The target is a DUF1398 family protein from Flavobacterium muglaense: MFTLEQIKQAYDKVKTETDFTIYINELIALGIKGYDSMVADGRVVYYSNTDYEVSTDKKYDLLAIAPTANKERFIEYLVMHEGGQSDYFTFCEQAAQCGIYKWRIDITEMTCTYITKDGDALIIEKIN

The starting binder is a nanobody: EVQLVESGGGLVQAGGSLRLSCVASGITKLSDFLAWYRQPPGNERDWVATILDDDTYYADSVKGRFTVSRDNAKNTLYLQMNSLEPEDTATYYCWDVQAKIWGQGTLVTVSS

In silico complex, binder last:
């Protein structure tokens, strides 16, 4: 069973953003299938092919998730964030305002899926 | 080394139209997640339009006037700009969001 300490060790190996593949390979070696980034408090939940999961501590005070999704507004924020125009917390605030509950990295599919409170996949993004 | 190359900019009178093109250099394919930005003189870059797979999204200032599209056979992203206004004057950039590659920009000047 993988642990938060092992995940932290994998994360510490990533020195640049171009090394995301190294991070993903380390997670695969631990048996991790993916992880969910929770918008409300910044927790990251790592999961496997089994019922086993492990979660980080919260990263910030609770953000209110808007009850109705706003896909067009979220696309604008997402494109700006990918272009380096917002930091992580600002992006989380914007995602919350647009009704994003979490985003899921699926390592097998190499996708990032932005998911609403109702479980709907609002946006699916391929990862390089 | 991969670069995106925009073309089709120029001087046009208000009410006119232009079509911008963006191609990737060499054999590299454009991703499924592409955007147009613009930078008005003396201002910051503003988002204009995005195409993600087959879905298109537009900034409020250009809705109904601009259309983003792609031709996968030609590996080309387009921006059709109609009913141009002087406020549309800017350098226009294409951006492959997934690949994180910016174009060099093409200048559009709209005169009154």
């Amino acid at each position: 069973m993988f642990t938060l300490e092992q995940i932290k060790q994998a994360y510490d190996k990533v020195k640049t953003e171009t090394d995301f593949t190294i991070y993903i390979n380390e997670l695969i070696a631990l048996g991790i299938k993916g992880y969910d980034s929770m918008v409300a408090d910044g927790r990251v939940v790592y999961y496997s092919n089994t019922d086993y999961e492990v979660s980080t501590d919260k990263k910030y005070d609770l953000l209110a998730i808007a009850p109705t999704a706003n896909k067009e507004r979220f696309i604008e924020y997402l494109v700006m964030h990918e272009g380096g125009q917002s930091d992580y917390f600002t992006f989380c605030e914007q995602a919350a305002q647009c009704g994003i509950y979490k985003w899921r990295i699926d390592i097998t599919e190499m996708t990032c899926t932005y998911i609403t409170k109702d479980g709907d996949a609002l946006i699916i993004e391929k990862i390089n | 080394e991969v670069q995106l190359v925009e073309s089709g900019g120029g001087l046009v009178q208000a009410g006119g139209s232009l079509r911008l093109s963006c191609v990737a250099s060499g054999i590299t394919k454009l991703s499924d997640f592409l955007a147009w930005y613009r930078q008005p003189p003396g201002n910051e870059r503003d988002w204009v339009a995005t195409i993600l797979d087959d879905d298109t999204y537009y900034a409020d200032s250009v809705k109904g006037r601009f259309t983003v599209s792609r031709d996968n056979a030609k590996n080309t992203l387009y921006l059709q700009m109609n009913s141009l206004e002087p406020e549309d004057t800017a350098t226009y950039y294409c951006w492959d969001v997934q690949a994180k590659i910016w174009g060099q920009g093409t200048l559009v000047t709209v005169s009154s």

Residues are numbered sequentially along each chain, not by an antibody scheme. The site comprises a target helix, where hydrophobic Ile75, Leu78 and Val79 lie among charged residues, and a strand leading through Glu125 and Lys126 toward the terminal Asn128. All structures and outcomes here are computational predictions, untested by experiment. Each candidate mutates the best binder so far, called the parent sequence.

## Candidate 1

Our calculations indicate that Tyr57 to His (CDR2) with Trp95 to Val (CDR3) strongly disfavors complex formation. Tyr57 originally contacts target Lys71, Glu72 and Ile75, while Trp95 covers target Val79, Glu82 and Gly83. No reliable binding arrangement emerges, perhaps because both ends of the helix lose packing.

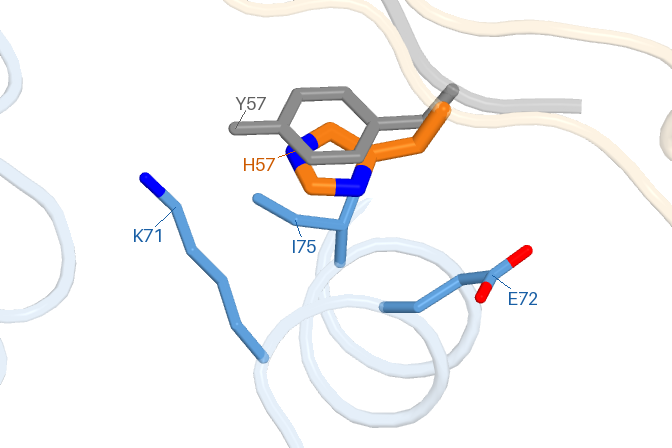
Tyr57 to His near target Lys71, Glu72 and Ile75, with the old side chain gray, the new orange and target residues blue. Throughout, dashed lines are the polar contacts of just the one model drawn; the discussion ignores those that don't recur across predictions.

## Candidate 2

Versus the parent sequence, the CDR3 variant with Gln98 to Asn and Ala99 to Lys is predicted to bind much more weakly. Gln98 packs against target Lys126 and hydrogen-bonds to target Asn128; the shorter Asn only grazes them, suggesting that reach matters. Lys99 finds no lasting partner, and framework Tyr37 loses its hydrogen bond to target Gln85.

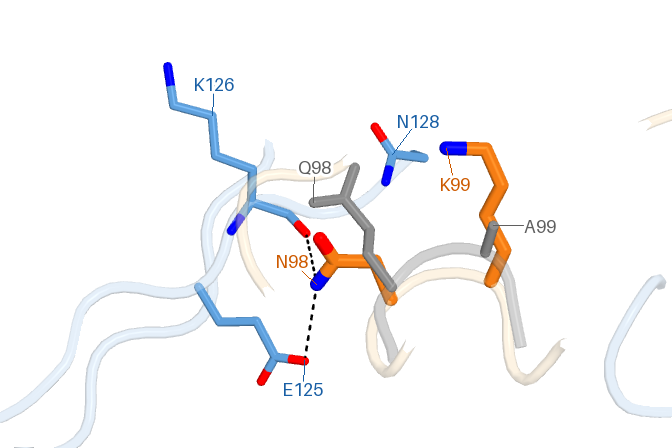
Gln98 to Asn and Ala99 to Lys, with target Glu125, Lys126 and Asn128.

## Candidate 3

Taken together, Trp95 to His and Gln98 to Trp appear to disfavor predicted binding sharply. The complex cannot be modelled reliably. Plausibly, His covers less of the helix, while Trp cannot reproduce the glutamine's hydrogen bonding to target Asn128.

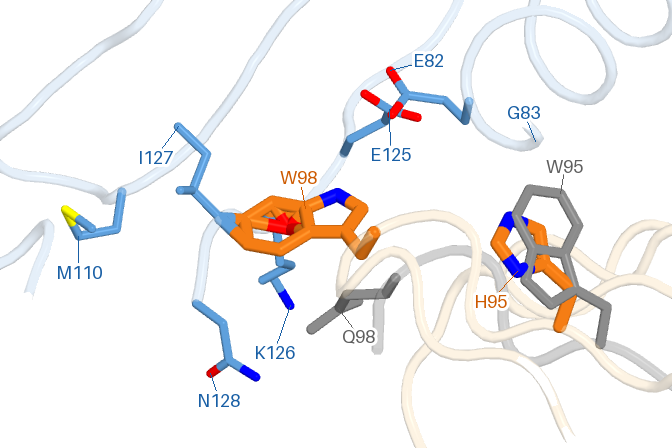
Trp95 to His and Gln98 to Trp, with target Glu82, Gly83, Lys126 and Asn128.

## Candidate 4

Carrying Phe33 to Leu (CDR1) and Tyr57 to Gly, the binder is impaired in predicted binding. Phe33 spans target Leu78, Val79 and Glu125, whereas Leu retains only Val79. Gly57, lacking a side chain, gives up the tyrosine's packing and its hydrogen bond to target Lys71. Binder Tyr37 and Gln98 also lose contacts.

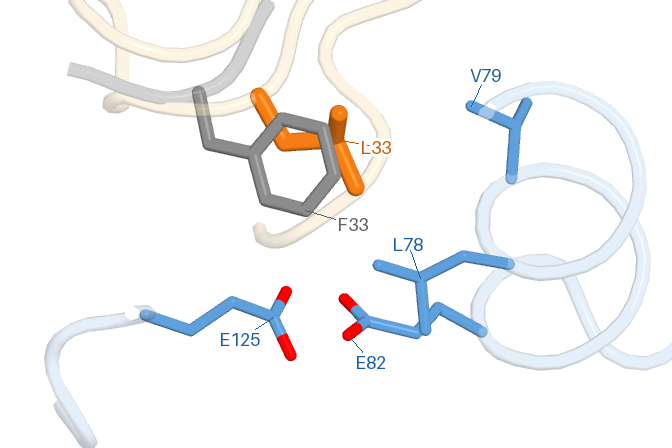
Phe33 to Leu, with target Leu78, Val79, Glu82 and Glu125.

## Candidate 5

Computed affinity following Tyr57 to Arg turns out far lower. With no dependable structure, the cause is an inference: a residue that packed against target Ile75 becomes a positive charge close to target Lys71.

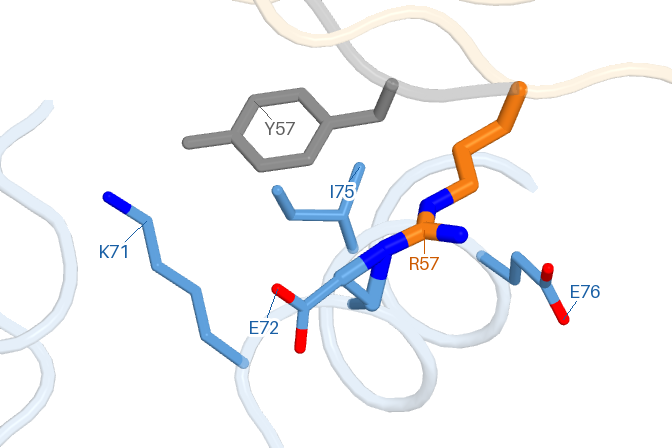
Tyr57 to Arg, with target Lys71, Glu72, Ile75 and Glu76.

## Candidate 6

Our calculations indicate that Phe33 to Tyr with Tyr57 to Thr strongly disfavors complex formation. The binder's placement becomes uncertain. The added hydroxyl may suit target Leu78 and Val79 poorly, and Thr offers target Ile75 less nonpolar surface, but neither effect is isolated.

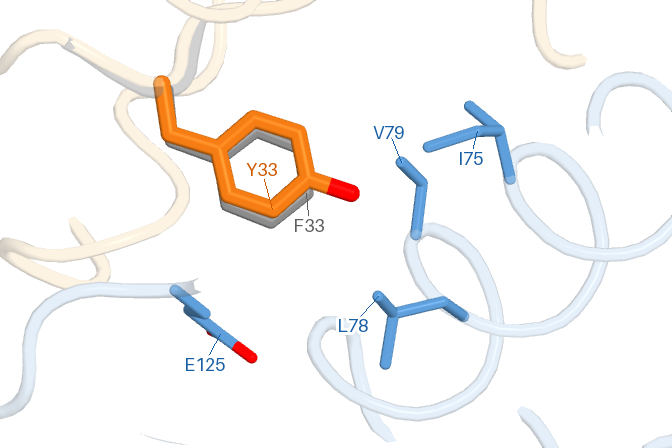
Phe33 to Tyr, superposed on the parent's pose, with target Leu78, Val79 and Glu125.

## Candidate 7

Versus the parent sequence, the Ala35 to Lys variant (CDR1) is expected to be much the weaker binder. Ala35 lightly brushes target Val79. The variant yields no trustworthy complex, possibly because a long, charged side chain fits badly against this hydrophobic surface.

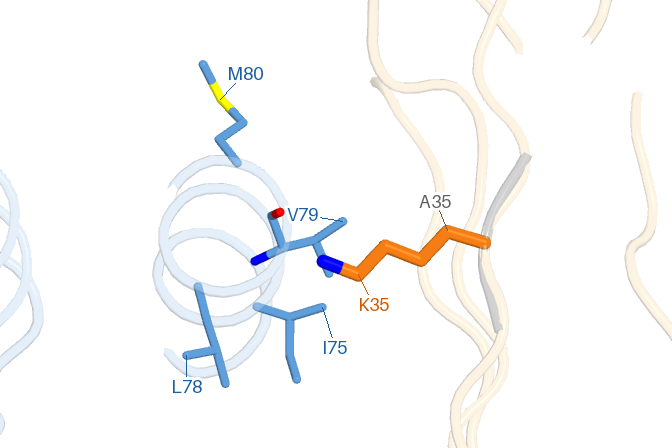
Ala35 to Lys, superposed on the parent's pose, with target Ile75, Leu78, Val79 and Met80.

## Candidate 8

Taken together, Thr50 to Val (CDR2) and Ala99 to Asn appear to favor predicted binding. Val50 keeps the contacts with target Ile75 and Val79 while replacing a hydroxyl with a methyl, a likely better match. Asn99 hydrogen-bonds to target Asn128, which Ala scarcely reached, and framework Trp47 gains packing against target Met80. Either mutation could be responsible, and both enter the parent sequence.

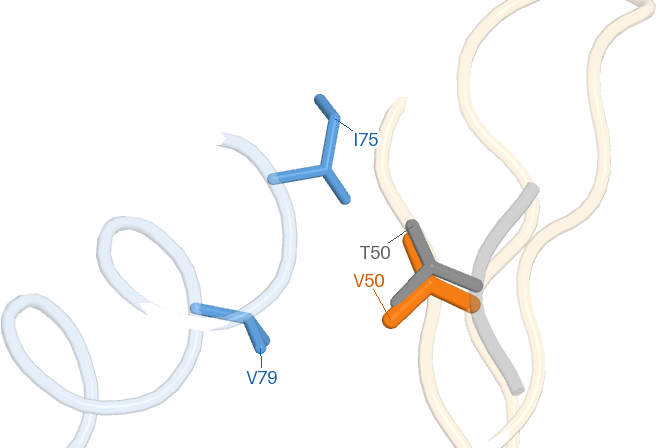
Thr50 to Val, with target Ile75 and Val79.

## Candidate 9

Carrying Thr28 to Ala (CDR1), the binder is essentially unchanged in predicted binding. Neither residue contacts the target consistently, and the parent sequence keeps Thr28.

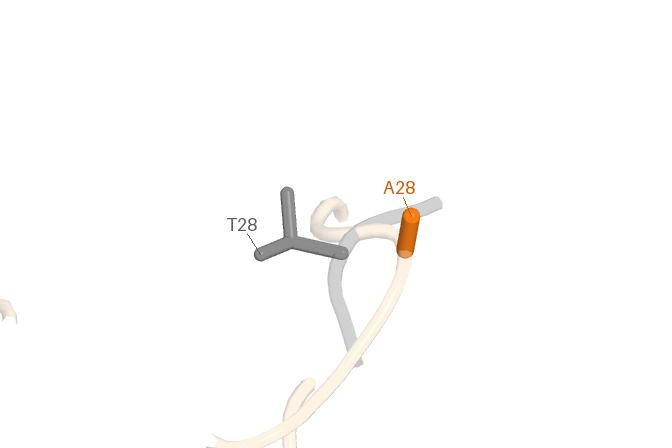
Thr28 to Ala, with no target residue close enough to draw.

## Candidate 10

Computed affinity following Leu52 to Val (CDR2) and Asn99 to Met turns out far lower. No convincing pose is found. Leu52 only just reaches target Ile75 and Ile123, so Val may fall short, while Met lacks the amide suited to hydrogen bonding with target Asn128.

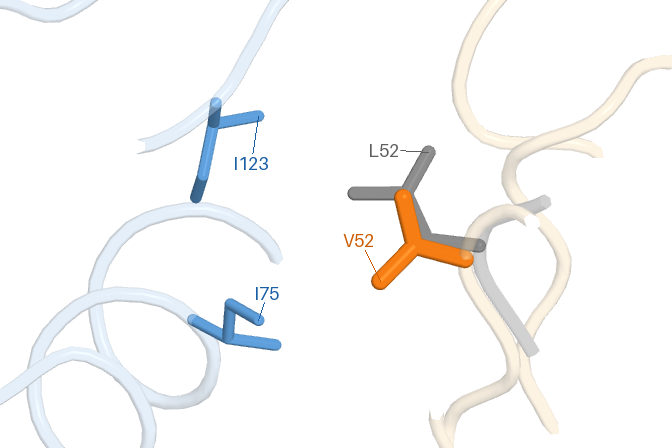
Leu52 to Val, with target Ile75 and Ile123.

## Candidate 11

Our calculations indicate that Tyr57 to Leu with Gln98 to Leu disfavors complex formation. Leu57 retains packing against target Glu72 and Ile75 and adds Glu76. Leu98 rests against target Glu125 and forfeits the hydrogen bonds to target Asn128, the likelier cost. Elsewhere, binder Leu52 engages target Ile123, while binder Val50 loses target Ile75.

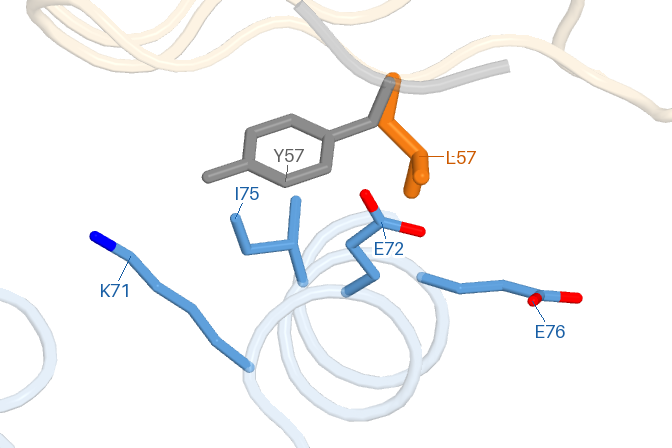
Tyr57 to Leu, with target Lys71, Glu72, Ile75 and Glu76.

## Candidate 12

Versus the parent sequence, the variant with Phe33 to Leu and Gln98 to Ser is predicted to bind much more weakly. Leu33 merely skims target Leu78 and Glu125, and Ser98 hydrogen-bonds to target Glu125 instead of Asn128. Binder Asp32 loses its salt bridge to target Lys126, and new contacts from binder Arg45 and Val97 apparently do not compensate.

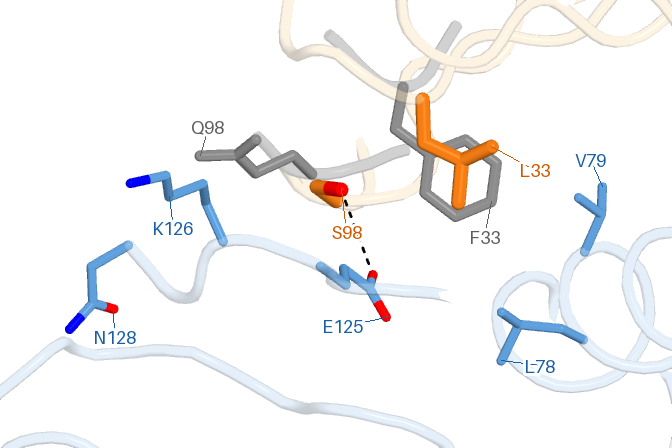
Phe33 to Leu and Gln98 to Ser, with target Leu78, Val79, Glu125, Lys126 and Asn128.

## Candidate 13

Taken on its own, Leu52 to Phe appears to favor predicted binding. Where Leu made marginal contact, the larger ring packs against target Ile75, Ile123 and Glu125, probably filling space between helix and strand. Phe52 joins the parent sequence.

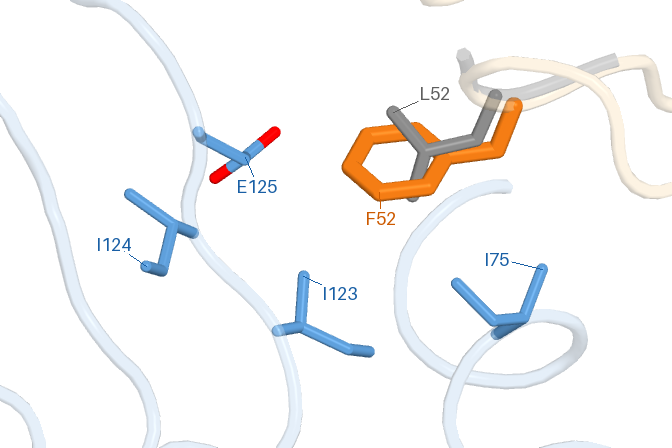
Leu52 to Phe, with target Ile75, Ile123, Ile124 and Glu125.

## Candidate 14

Carrying Val50 to Asp and Asp55 to Glu (both CDR2), the binder is severely impaired in predicted binding. Its position is unresolved. Asp50 would put a charge against hydrophobic target Val79, and the longer Glu55 might disturb the salt bridge to target Lys71.

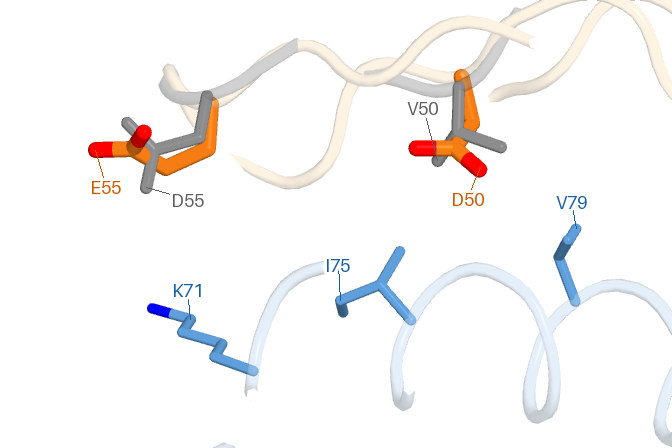
Val50 to Asp and Asp55 to Glu, superposed on the parent's pose, with target Lys71, Ile75 and Val79.

## Candidate 15

Computed affinity following Val50 to Phe and Asp55 to Lys turns out far lower. Again the structure is unreliable. Phe may crowd target Val79, and Lys would replace attraction to target Lys71 with repulsion.

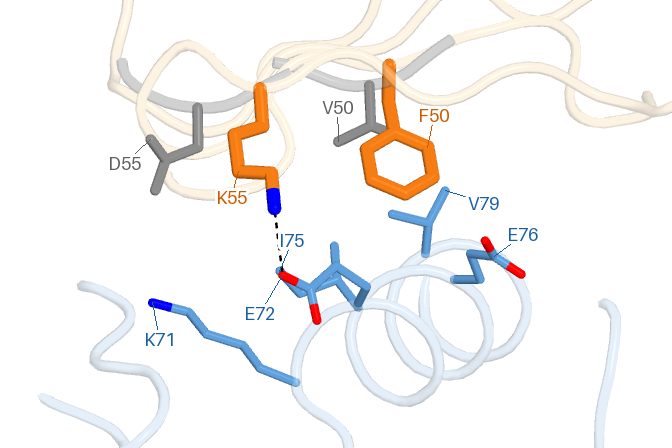
Val50 to Phe and Asp55 to Lys, with target Lys71, Glu72, Ile75 and Val79.

## Candidate 16

Our calculations indicate that Phe52 to Leu with Tyr57 to Val favors complex formation, and both are kept. Leu52 holds target Ile75 and Ile123 but loses Glu125. Val57 adds target Glu76 to the tyrosine's contacts with Glu72 and Ile75, and binder Asp55 now also meets target Ile75. Because this sequence differs from candidate 8 only at position 57, the gain over that design belongs to Val57, which may let the loop sit closer to the helix.

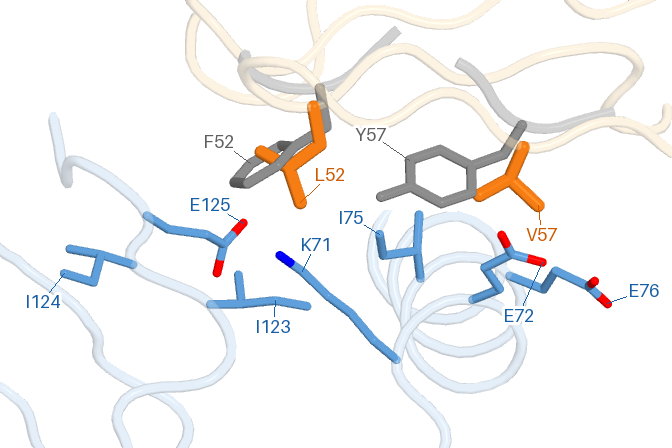
Phe52 to Leu and Tyr57 to Val, with target Glu72, Ile75, Glu76, Ile123 and Glu125.

## The resulting design

Candidate 16 is the best design, with predicted binding far better than at the start. It carries Thr50 to Val, Tyr57 to Val and Ala99 to Asn: EVQLVESGGGLVQAGGSLRLSCVASGITKLSDFLAWYRQPPGNERDWVAVILDDDTVYADSVKGRFTVSRDNAKNTLYLQMNSLEPEDTATYYCWDVQNKIWGQGTLVTVSS

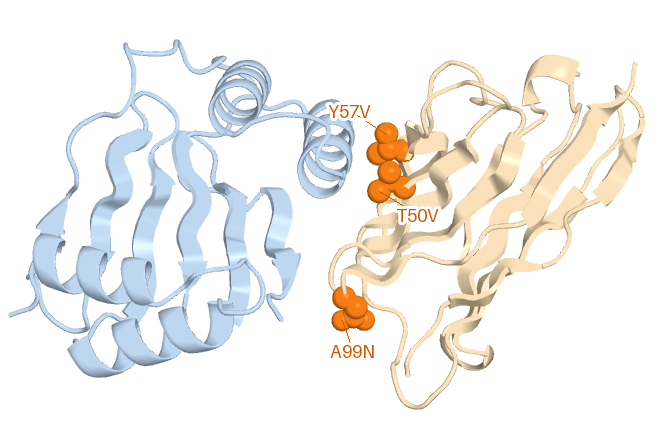
The final complex, with the target pale blue, the binder pale orange and side chains that differ from the start as orange spheres.

The predictions favor a binder that meets the helix with nonpolar side chains of suitable size: Val at 50 and 57, with Phe33, Trp47 and Trp95 retained. At binder position 52, Leu or Phe reaches both target Ile75 and Ile123; Phe is preferred alongside Tyr57 but is untested with Val57. Around this core they favor polar partners: binder Asp55 for target Lys71, and binder Gln98 and Asn99 for target Asn128.

The clearest things to avoid are Lys at binder position 35 and Arg at 57. Replacing binder Phe33, Asp55, Trp95 or Gln98, or placing Asp or Phe at 50, is also disfavored in the predictions, although that evidence comes only from paired mutations.